Engineer: The target is a toxin from Pseudomonadota: MPRFEFTAKAVEDLREIGRYTKQAWGIAQARRYREELELALRKLSLSPRVGLERDEIAPEVRSFTVASHIAFYLPRKDGITVLRLLHPNMDVERAFDLRTEKSQERA

The starting antibody Fv, numbered sequentially along each chain, is: VH: QVQLVQSGAEVKKPGASVKVSCKASGYTFTSYVIHWVRQAPGQGLEWVGWIIPNNGSTFYAQKFRGRVTMTRDTSISTAYMELSRLRSDDTAVYYCARQDIIFSPLALDYWGRGTLVTVSS VL: QAVLTQPPSVSGAPGQRVTISCTGSSSIDLAFVLVHWYQQLPGTAPKLLIYGNDFRPSGVPDRFSGSKSGTSASLAITGLQAEDEADYYCQSLDNINGPTVFGGGTQLTVL

Computed backbone of the complex, before any changes:
């Protein structure tokens, strides 16, 4: 059965998503959004190669928009490994430390 | 109460530039995203791009890359869209609209009244 | 550029039910993404009507409802009233090429 797994960073992304959606629209809507996101990820795990190749991030990484977030993931034989779940307004280079920080501590 | 107040109508010649403003009030300007959407006469809505006022980050629809620049001035809670090298098919009403919360669904919950830009010889 | 596909027009008599469909394109599979709907009354700016497939913002009557099944989204209006005569747009995210797109719009005429 196809499945999806989350890295530690993706779990943190899920917590942030839950916090922001609860703050914006309340707990019922936050739970509904979480359900929509997980449903879309399950569908993606059935067809893991539909995503855009993102070799500039790392080999075999793909991206695909699910619900209202961009999933960055690795295809696997039996599903996907979700590396990050980023909102489209987020800076991808910063999120993947292509500029060395999430908090701008390098400067 | 949330308001987005846009600058007045503009008439421009082909080849010129136009800069439309969108002043926000009734909420924390730097906590929300501003989108620009245009509508040619008798036509549908066409997304132009967005700006994140907090840090000035932008993303433009591919059709407009190279001709559009979005900026903001956080001291007066105002977003701007500048479109250059205008042509007659840029004639449209240009709307600014607020994205609900930076990390929420990309729904546009409040809209300005629009700014008509007319490009004619 | 990709757009979401909507019927150009629909019509109905007062009190009836109408539906407006929204389907994806080559780069947009609505089964994966959320759909939002906007109402644009004549001479006015668009107004958010439905977000996240089926949520109504405060102040939107419950005779407006959204749904999504498979790769198709739908806006339903029951108890049709004269003031519902407007253009309706769906909006979603492009899975691959960019953050957002609108449908072509549907003109609703109340007979």
């Amino acid at each position: 059965m196809p499945r999806f797994e989350f890295t530690a960073k993706a779990v943190e992304d899920l917590r942030e998503i839950g916090r922001y959606t609860k703050q914006a629209w309340g707990i019922a809507q936050a739970r509904r959004y979480r359900e929509e996101l997980e449903l879309a990820l399950r569908k993606l795990s059935l067809s893991p190669r539909v995503g855009l190749e993102r070799d500039e991030i790392a080999p075999e990484v793909r991206s695909f928009t699910v619900a209202s977030h961009i999933a960055f993931y690795l295809p696997r034989k039996d599903g996907i490994t979700v590396l990050r779940l980023l909102h489209p307004n987020m800076d991808v280079e910063r999120a993947f430390d292509l500029r060395t920080e999430k908090s701008q501590e390098r400067a | 109460q949330v308001q987005l107040v846009q600058s007045g109508a503009e008439v421009k010649k082909p080849g010129a530039s136009v800069k439309v403003s969108c002043k926000a009030s009734g909420y924390t300007f730097t906590s929300y995203v501003i989108h620009w959407v245009r509508q040619a006469p008798g036509q549908g809505l066409e997304w132009v791009g967005w700006i994140i006022p907090n840090n000035g980050s932008t993303f433009y629809a591919q059709k407009f890359r190279g001709r559009v620049t979005m900026t903001r001035d956080t001291s007066i809670s105002t977003a701007y869209m500048e479109l250059s090298r205008l042509r007659s098919d840029d004639t449209a009403v240009y709307y600014c609209a607020r994205q609900d919360i930076i990390f929420s669904p990309l729904a546009l919950d409040y809209w300005g009244r629009g700014t008509l830009v007319t490009v004619s010889s | 550029q990709a757009v979401l596909t909507q019927p150009p027009s629909v019509s109905g008599a007062p009190g009836q039910r109408v539906t407006i469909s929204c389907t994806g394109s080559s780069s947009i599979d609505l089964a994966f993404v959320l759909v939002h709907w906007y109402q644009q009354l004549p001479g006015t700016a668009p107004k958010l009507l439905i977000y996240g497939n089926d949520f109504r913002p405060s102040g939107v009557p419950d005779r407006f409802s959204g749904s999504k099944s498979g790769t198709s989204a739908s806006l339903a209006i029951t108890g049709l009233q004269a003031e519902d005569e407007a253009d309706y747009y769906c909006q979603s995210l492009d899975n691959i090429n960019g953050p957002t797109v609108f449908g072509g719009g549907t003109q609703l005429t109340v007979l």

Analyst: All structures and binding effects here are predictions, not laboratory measurements.

Engineer: Heavy-chain Q99 hydrogen-bonds to target N89, light-chain F32 nestles among target A40, K43, L44 and F64, and light-chain D54 forms a salt bridge with target R32. Does heavy-chain Q99S with light-chain F32Y and D54Q disrupt association?

Analyst: Yes, predicted association is severely disrupted. The mutant cannot be placed reliably, so its contacts offer no explanation. The starting design remains our template.

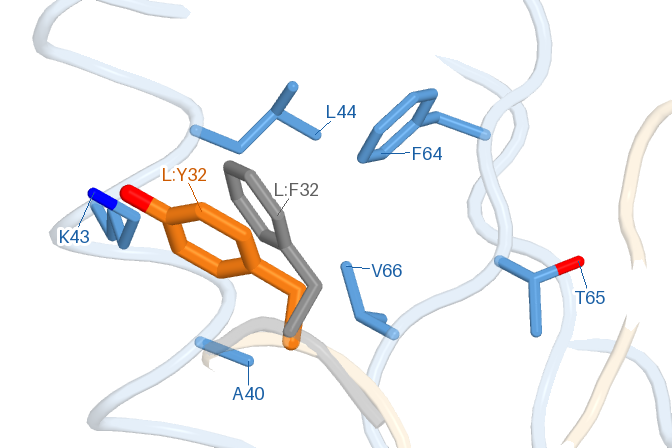
Light-chain F32Y overlaid on the earlier pose near target A40, K43, L44 and F64, with the old side chain gray, the new orange and the target blue. In every panel, a dashed line is a polar contact in that particular model; the discussion ignores those that don't recur across predictions.

Engineer: Heavy-chain P105 touches target Y33, heavy-chain L106 target H87 and P88, and light-chain V33 target T65. How would you categorise heavy-chain P105T and L106W with light-chain V33I?

Analyst: Affinity-reducing, as modelled. Threonine shifts to target W25, tryptophan adds target N89, and isoleucine adds target V66 and A67. Extra contact need not mean better fit.

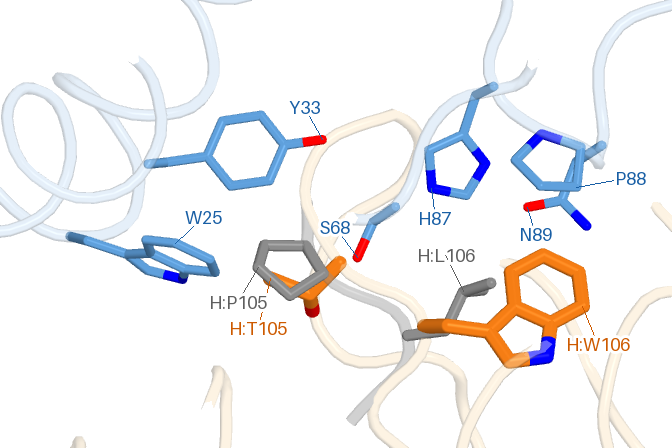
Heavy-chain L106W and P105T near target W25, Y33, H87, P88 and N89.

Engineer: Heavy-chain I102 only grazes target N89. If we make I102N, do we lose affinity?

Analyst: No, predicted affinity is about the same, and the template stays. Asparagine just brushes target Y20, while gains and losses nearby may cancel.

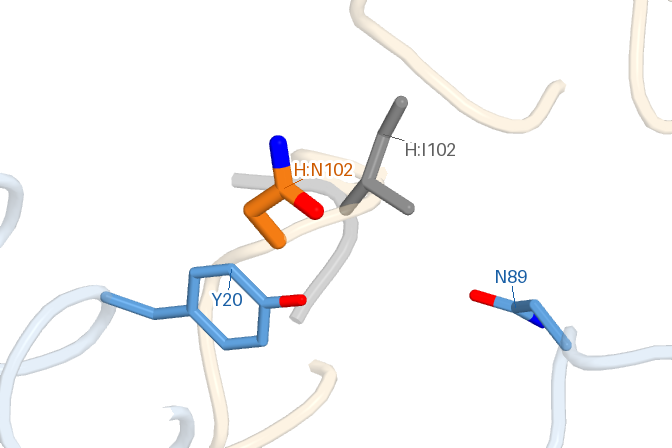
Heavy-chain I102N near target Y20 and N89.

Engineer: Light-chain F32 contacts target A40, K43, L44 and F64. Does F32L alone give the target a stronger partner?

Analyst: No, a weaker one is predicted. Leucine keeps the backbone hydrogen bond to target A67 but misses target L44, suggesting that the larger ring fills this mostly hydrophobic patch better.

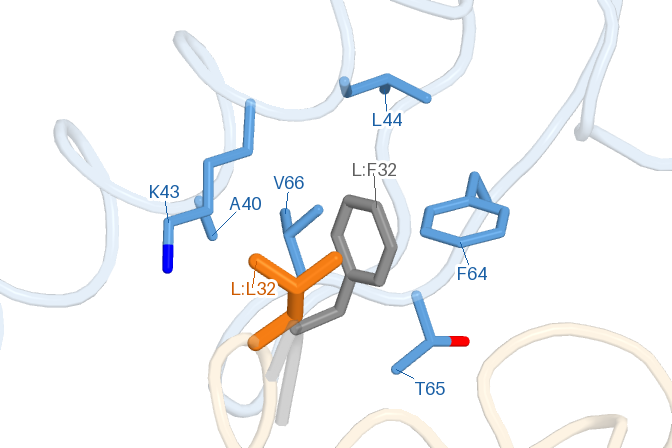
Light-chain F32L near target A40, K43, L44 and F64.

Engineer: Light-chain P99 has no consistent target contact. Does P99V disrupt association?

Analyst: No, modelled association is promoted, and this becomes the template. Valine makes no lasting contact either, but the heavy-chain P105 backbone gains a hydrogen bond to target S68, while light-chain N95 loses one to target T65. Removing proline may let the loops settle differently.

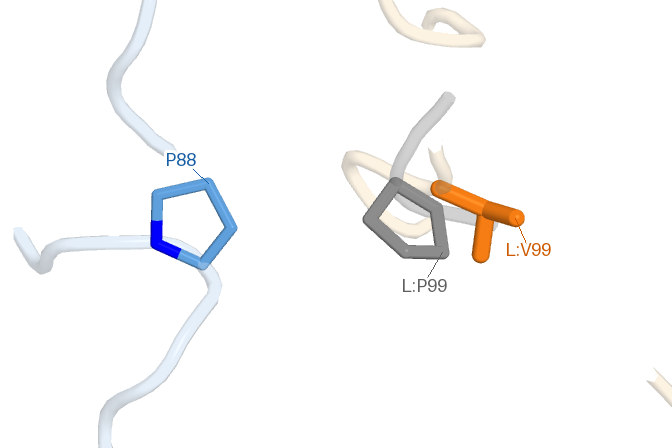
Light-chain P99V with target P88.

Engineer: Heavy-chain S57 lacks stable contact, while the heavy-chain I102 and light-chain G98 backbones now bond to target H87 and T65, respectively. Categorise heavy-chain S57R and I102Y with light-chain G98S.

Analyst: Affinity-enhancing in the prediction, so all three enter the template. Arginine hydrogen-bonds to the target N89 backbone and lies against target D91. Tyrosine meets target Y20, and serine bonds to target T65 while touching I70 and P88 there. Complementary charge, aromatic packing and a small hydroxyl group could each help.

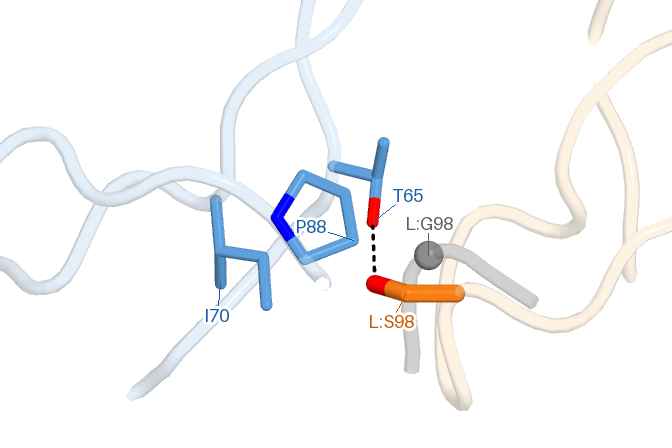
Light-chain G98S near target T65, I70 and P88.

Engineer: Light-chain V33 touches target T65, light-chain Y51 target W25 and Q29, and light-chain I96 target L52 and F64. With V33I, Y51K and I96V, do we lose affinity?

Analyst: Yes, computed affinity falls. Isoleucine again adds target V66 and A67, but lysine loses the hydrogen bond to target Q29 and valine misses target F64. Those losses may matter, as may crowding by isoleucine.

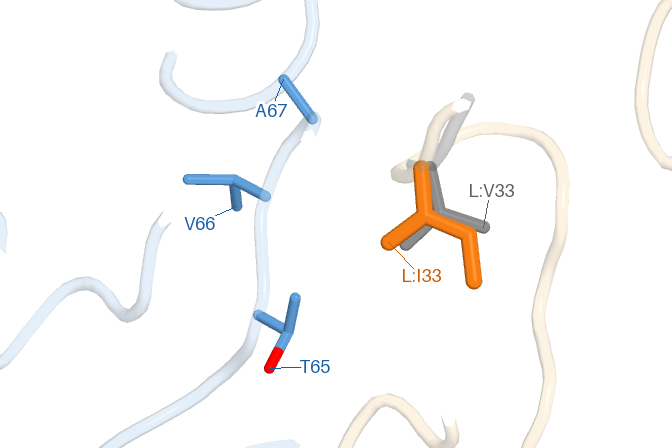
Light-chain V33I near target T65, V66 and A67.

Engineer: Light-chain F32 still sits against target A40, K43, L44 and F64. Does F32L make a stronger partner on this template?

Analyst: No, the prediction is again a weaker one. Contact with target L44 disappears, and new hydrogen bonds from heavy-chain S104 to target T21 and S68 apparently cannot compensate.

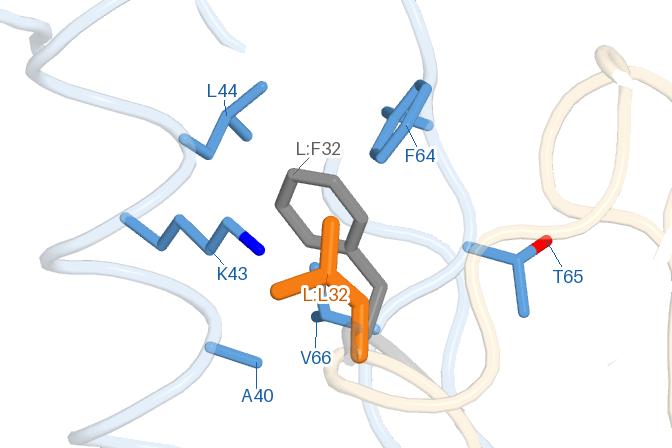
Light-chain F32L beside target A40, K43, L44 and F64.

Engineer: Heavy-chain S104 touches target Y33, and light-chain F55 rests on target Q29 and R32. Do S104P and F55Q together disrupt association?

Analyst: No, predicted association improves, and both join the template. Proline contacts target Y20, T21 and Y33, with a backbone bond to target S68. Glutamine hydrogen-bonds to target Q29 and still touches R32 beside it. Proline may brace the loop while glutamine suits its polar neighbours, though their effects are not separated.

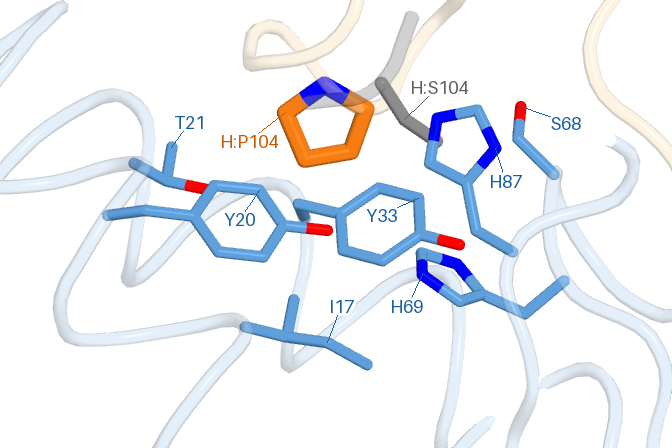
Heavy-chain S104P near target Y20, T21, Y33 and S68.

Engineer: Heavy-chain Y102 touches target Y20, while light-chain Q55 and S98 bond to target Q29 and T65, respectively. Categorise heavy-chain Y102S with light-chain Q55F and S98G.

Analyst: Affinity-reducing, by prediction. Serine hardly reaches target Y20, phenylalanine cannot hydrogen-bond to target Q29, and glycine bonds to target T65 through its backbone but leaves target I70. Any of these losses could contribute.

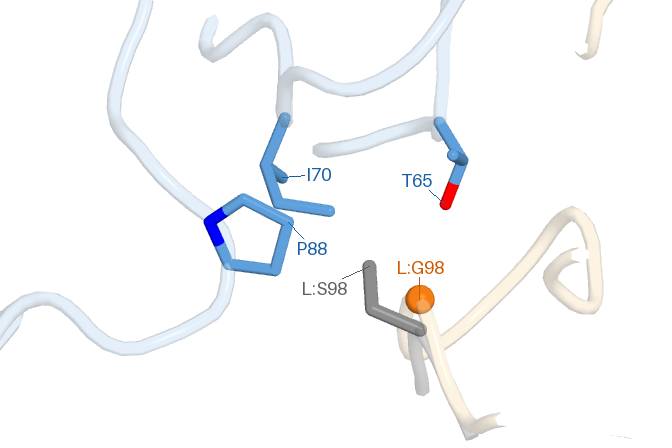
Light-chain S98G near target T65, I70 and P88.

Engineer: The heavy-chain I101 backbone bonds to target H87, and light-chain I96 touches target L52 and F64. If we make I101Y and I96R, do we lose affinity?

Analyst: No, modelled affinity is roughly kept, and the template stays. Tyrosine retains the bond and adds packing against target H87 and N89, perhaps offsetting arginine's faint contact with target L52 and S63.

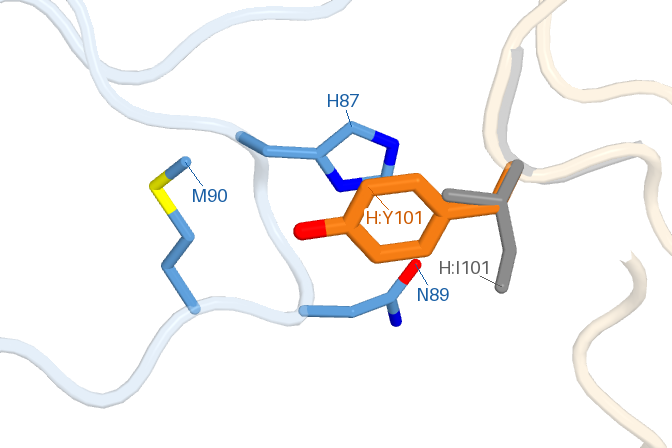
Heavy-chain I101Y near target H87, N89 and M90.

Engineer: Heavy-chain Y102 meets target Y20, heavy-chain F103 target W25 and Q29, and light-chain V33 target T65. Do Y102S, F103D and V33L give a stronger partner?

Analyst: No, a weaker one is expected. Serine only skims target Y20, aspartate hydrogen-bonds to target W25 but leaves target Q29, and leucine keeps target T65. Losing both aromatic rings is a plausible cause.

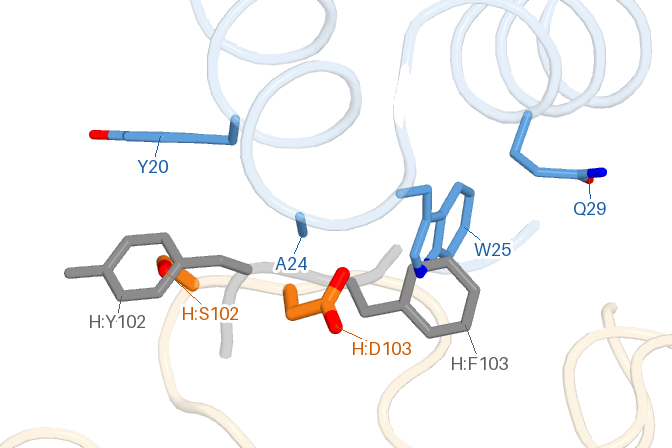
Heavy-chain F103D and Y102S near target Y20, A24, W25 and Q29.

Engineer: Light-chain S98 bonds to target T65 and touches target I70. Does S98Y disrupt association?

Analyst: Yes, computed association is disrupted. Tyrosine still touches target I70 but loses the bond, probably because its hydroxyl sits much farther from the backbone.

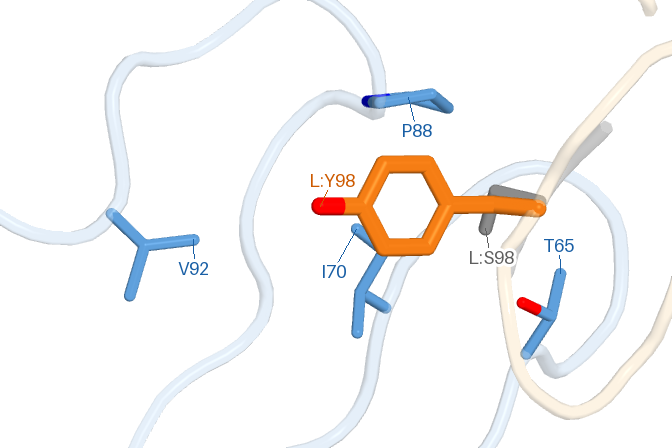
Light-chain S98Y near target T65, I70, P88 and V92.

Engineer: Heavy-chain I52 contacts target N89, heavy-chain Y102 target Y20, and light-chain S98 target T65 and I70. Categorise the mutant with I52L, Y102I and S98G.

Analyst: Strongly affinity-reducing, as predicted. Leucine scarcely meets target N89, isoleucine retains target Y20, and glycine loses target I70. Heavy-chain R57 and D100 also lose their bonds to target N89 and W25, suggesting that several patches loosen together.

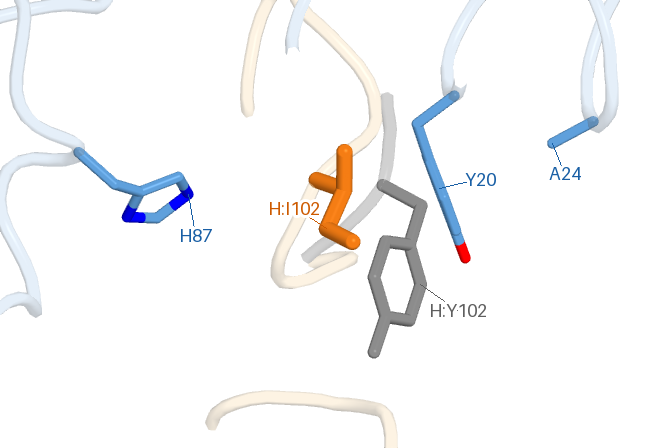
Heavy-chain Y102I near target Y20, A24 and H87.

Engineer: Heavy-chain F103 lies against target W25 and Q29. With F103S alone, do we lose affinity?

Analyst: Yes, predicted affinity falls. Serine touches target Y20 and hydrogen-bonds to target W25, but heavy-chain D100 and P104 and light-chain Q55 lose hydrogen bonds. The ring probably both packs and holds its neighbours in position.

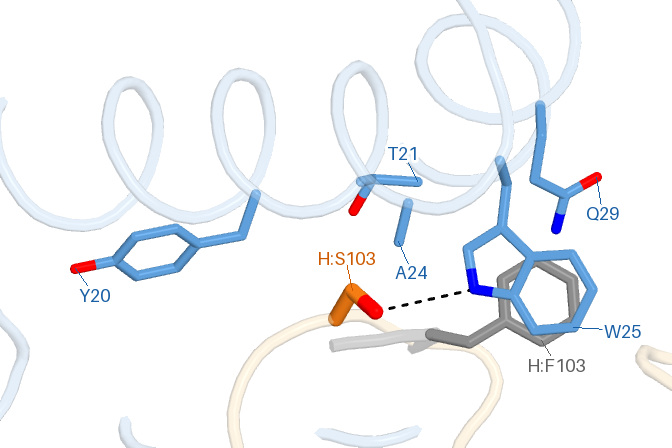
Heavy-chain F103S near target Y20, W25 and Q29.

Engineer: Light-chain L34 touches target Y33, E36 and A67, and light-chain D54 pairs with target R32. Do L34W and D54W make a stronger partner?

Analyst: No, a much weaker one in the model. Light-chain W34 adds target W25 and S68, while light-chain W54 rests on target R32 without a salt bridge. Lost charge pairing, excess bulk or both may be responsible.

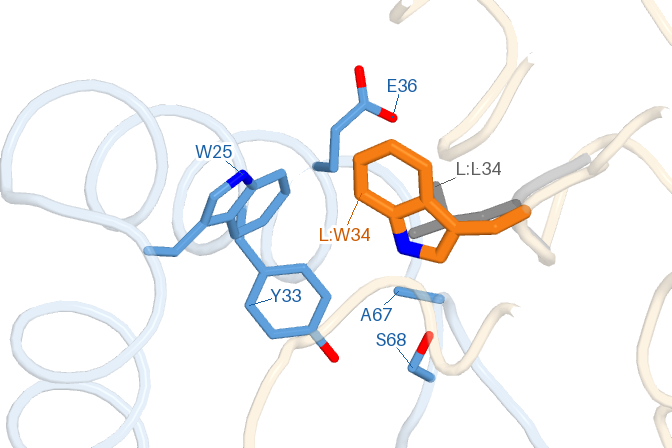
Light-chain L34W near target W25, Y33, E36, A67 and S68.

Engineer: Heavy-chain F103 contacts target W25 and Q29, heavy-chain P104 target Y20, T21, Y33 and S68, and light-chain S98 target T65 and I70. Do F103P, P104H and S98N disrupt association?

Analyst: Yes, modelled association is severely disrupted. Proline keeps only target W25 and histidine only target Y33. Asparagine preserves serine's contacts, which points tentatively to the heavy-chain changes.

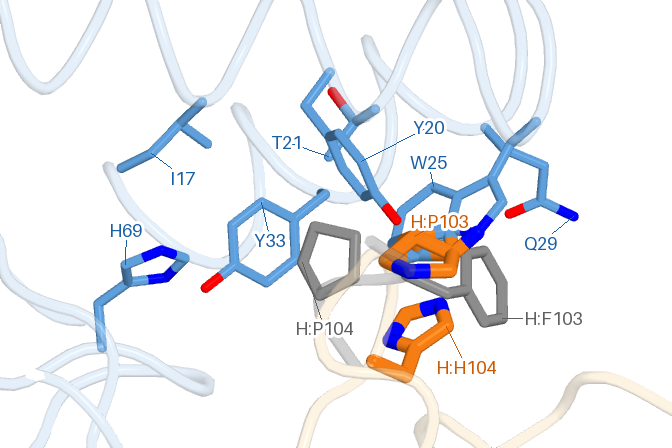
Heavy-chain P104H and F103P near target Y20, T21, W25, Q29 and Y33.

Engineer: Which design is best overall?

Analyst: The template carrying heavy-chain S57R, I102Y and S104P with light-chain F55Q, G98S and P99V. It has a confidently modelled interface and is predicted to bind far better than the start: VH: QVQLVQSGAEVKKPGASVKVSCKASGYTFTSYVIHWVRQAPGQGLEWVGWIIPNNGRTFYAQKFRGRVTMTRDTSISTAYMELSRLRSDDTAVYYCARQDIYFPPLALDYWGRGTLVTVSS VL: QAVLTQPPSVSGAPGQRVTISCTGSSSIDLAFVLVHWYQQLPGTAPKLLIYGNDQRPSGVPDRFSGSKSGTSASLAITGLQAEDEADYYCQSLDNINSVTVFGGGTQLTVL

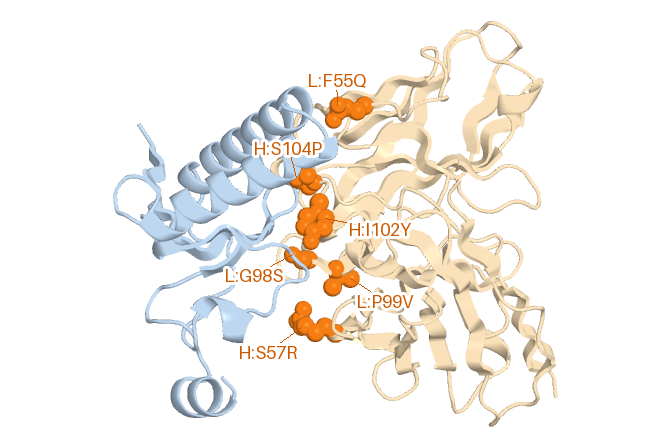
The final complex, with the target pale blue, the binder pale orange and changed side chains as orange spheres.

Engineer: What does this target want from a binder?

Analyst: The predictions favor phenylalanine at light-chain 32, against target L44 and F64, and at heavy-chain 103, against target W25 and Q29. They also favor a small hydrogen-bonding residue at light-chain 98 for target T65, and valine over proline at light-chain 99. Single changes support each preference.

Grouped changes suggest, less certainly, heavy-chain I52 and R57 around target N89, and heavy-chain Y102 and P104 against target Y20. They also suggest acidic light-chain D54 for target R32 and polar light-chain Q55 for target Q29.

The predictions argue against shrinking the aromatic anchors, giving up the salt bridge, or adding bulk at light-chain 33, 34 or 98 or heavy-chain 106, although only the cost at light-chain 98 is isolated among those enlargements.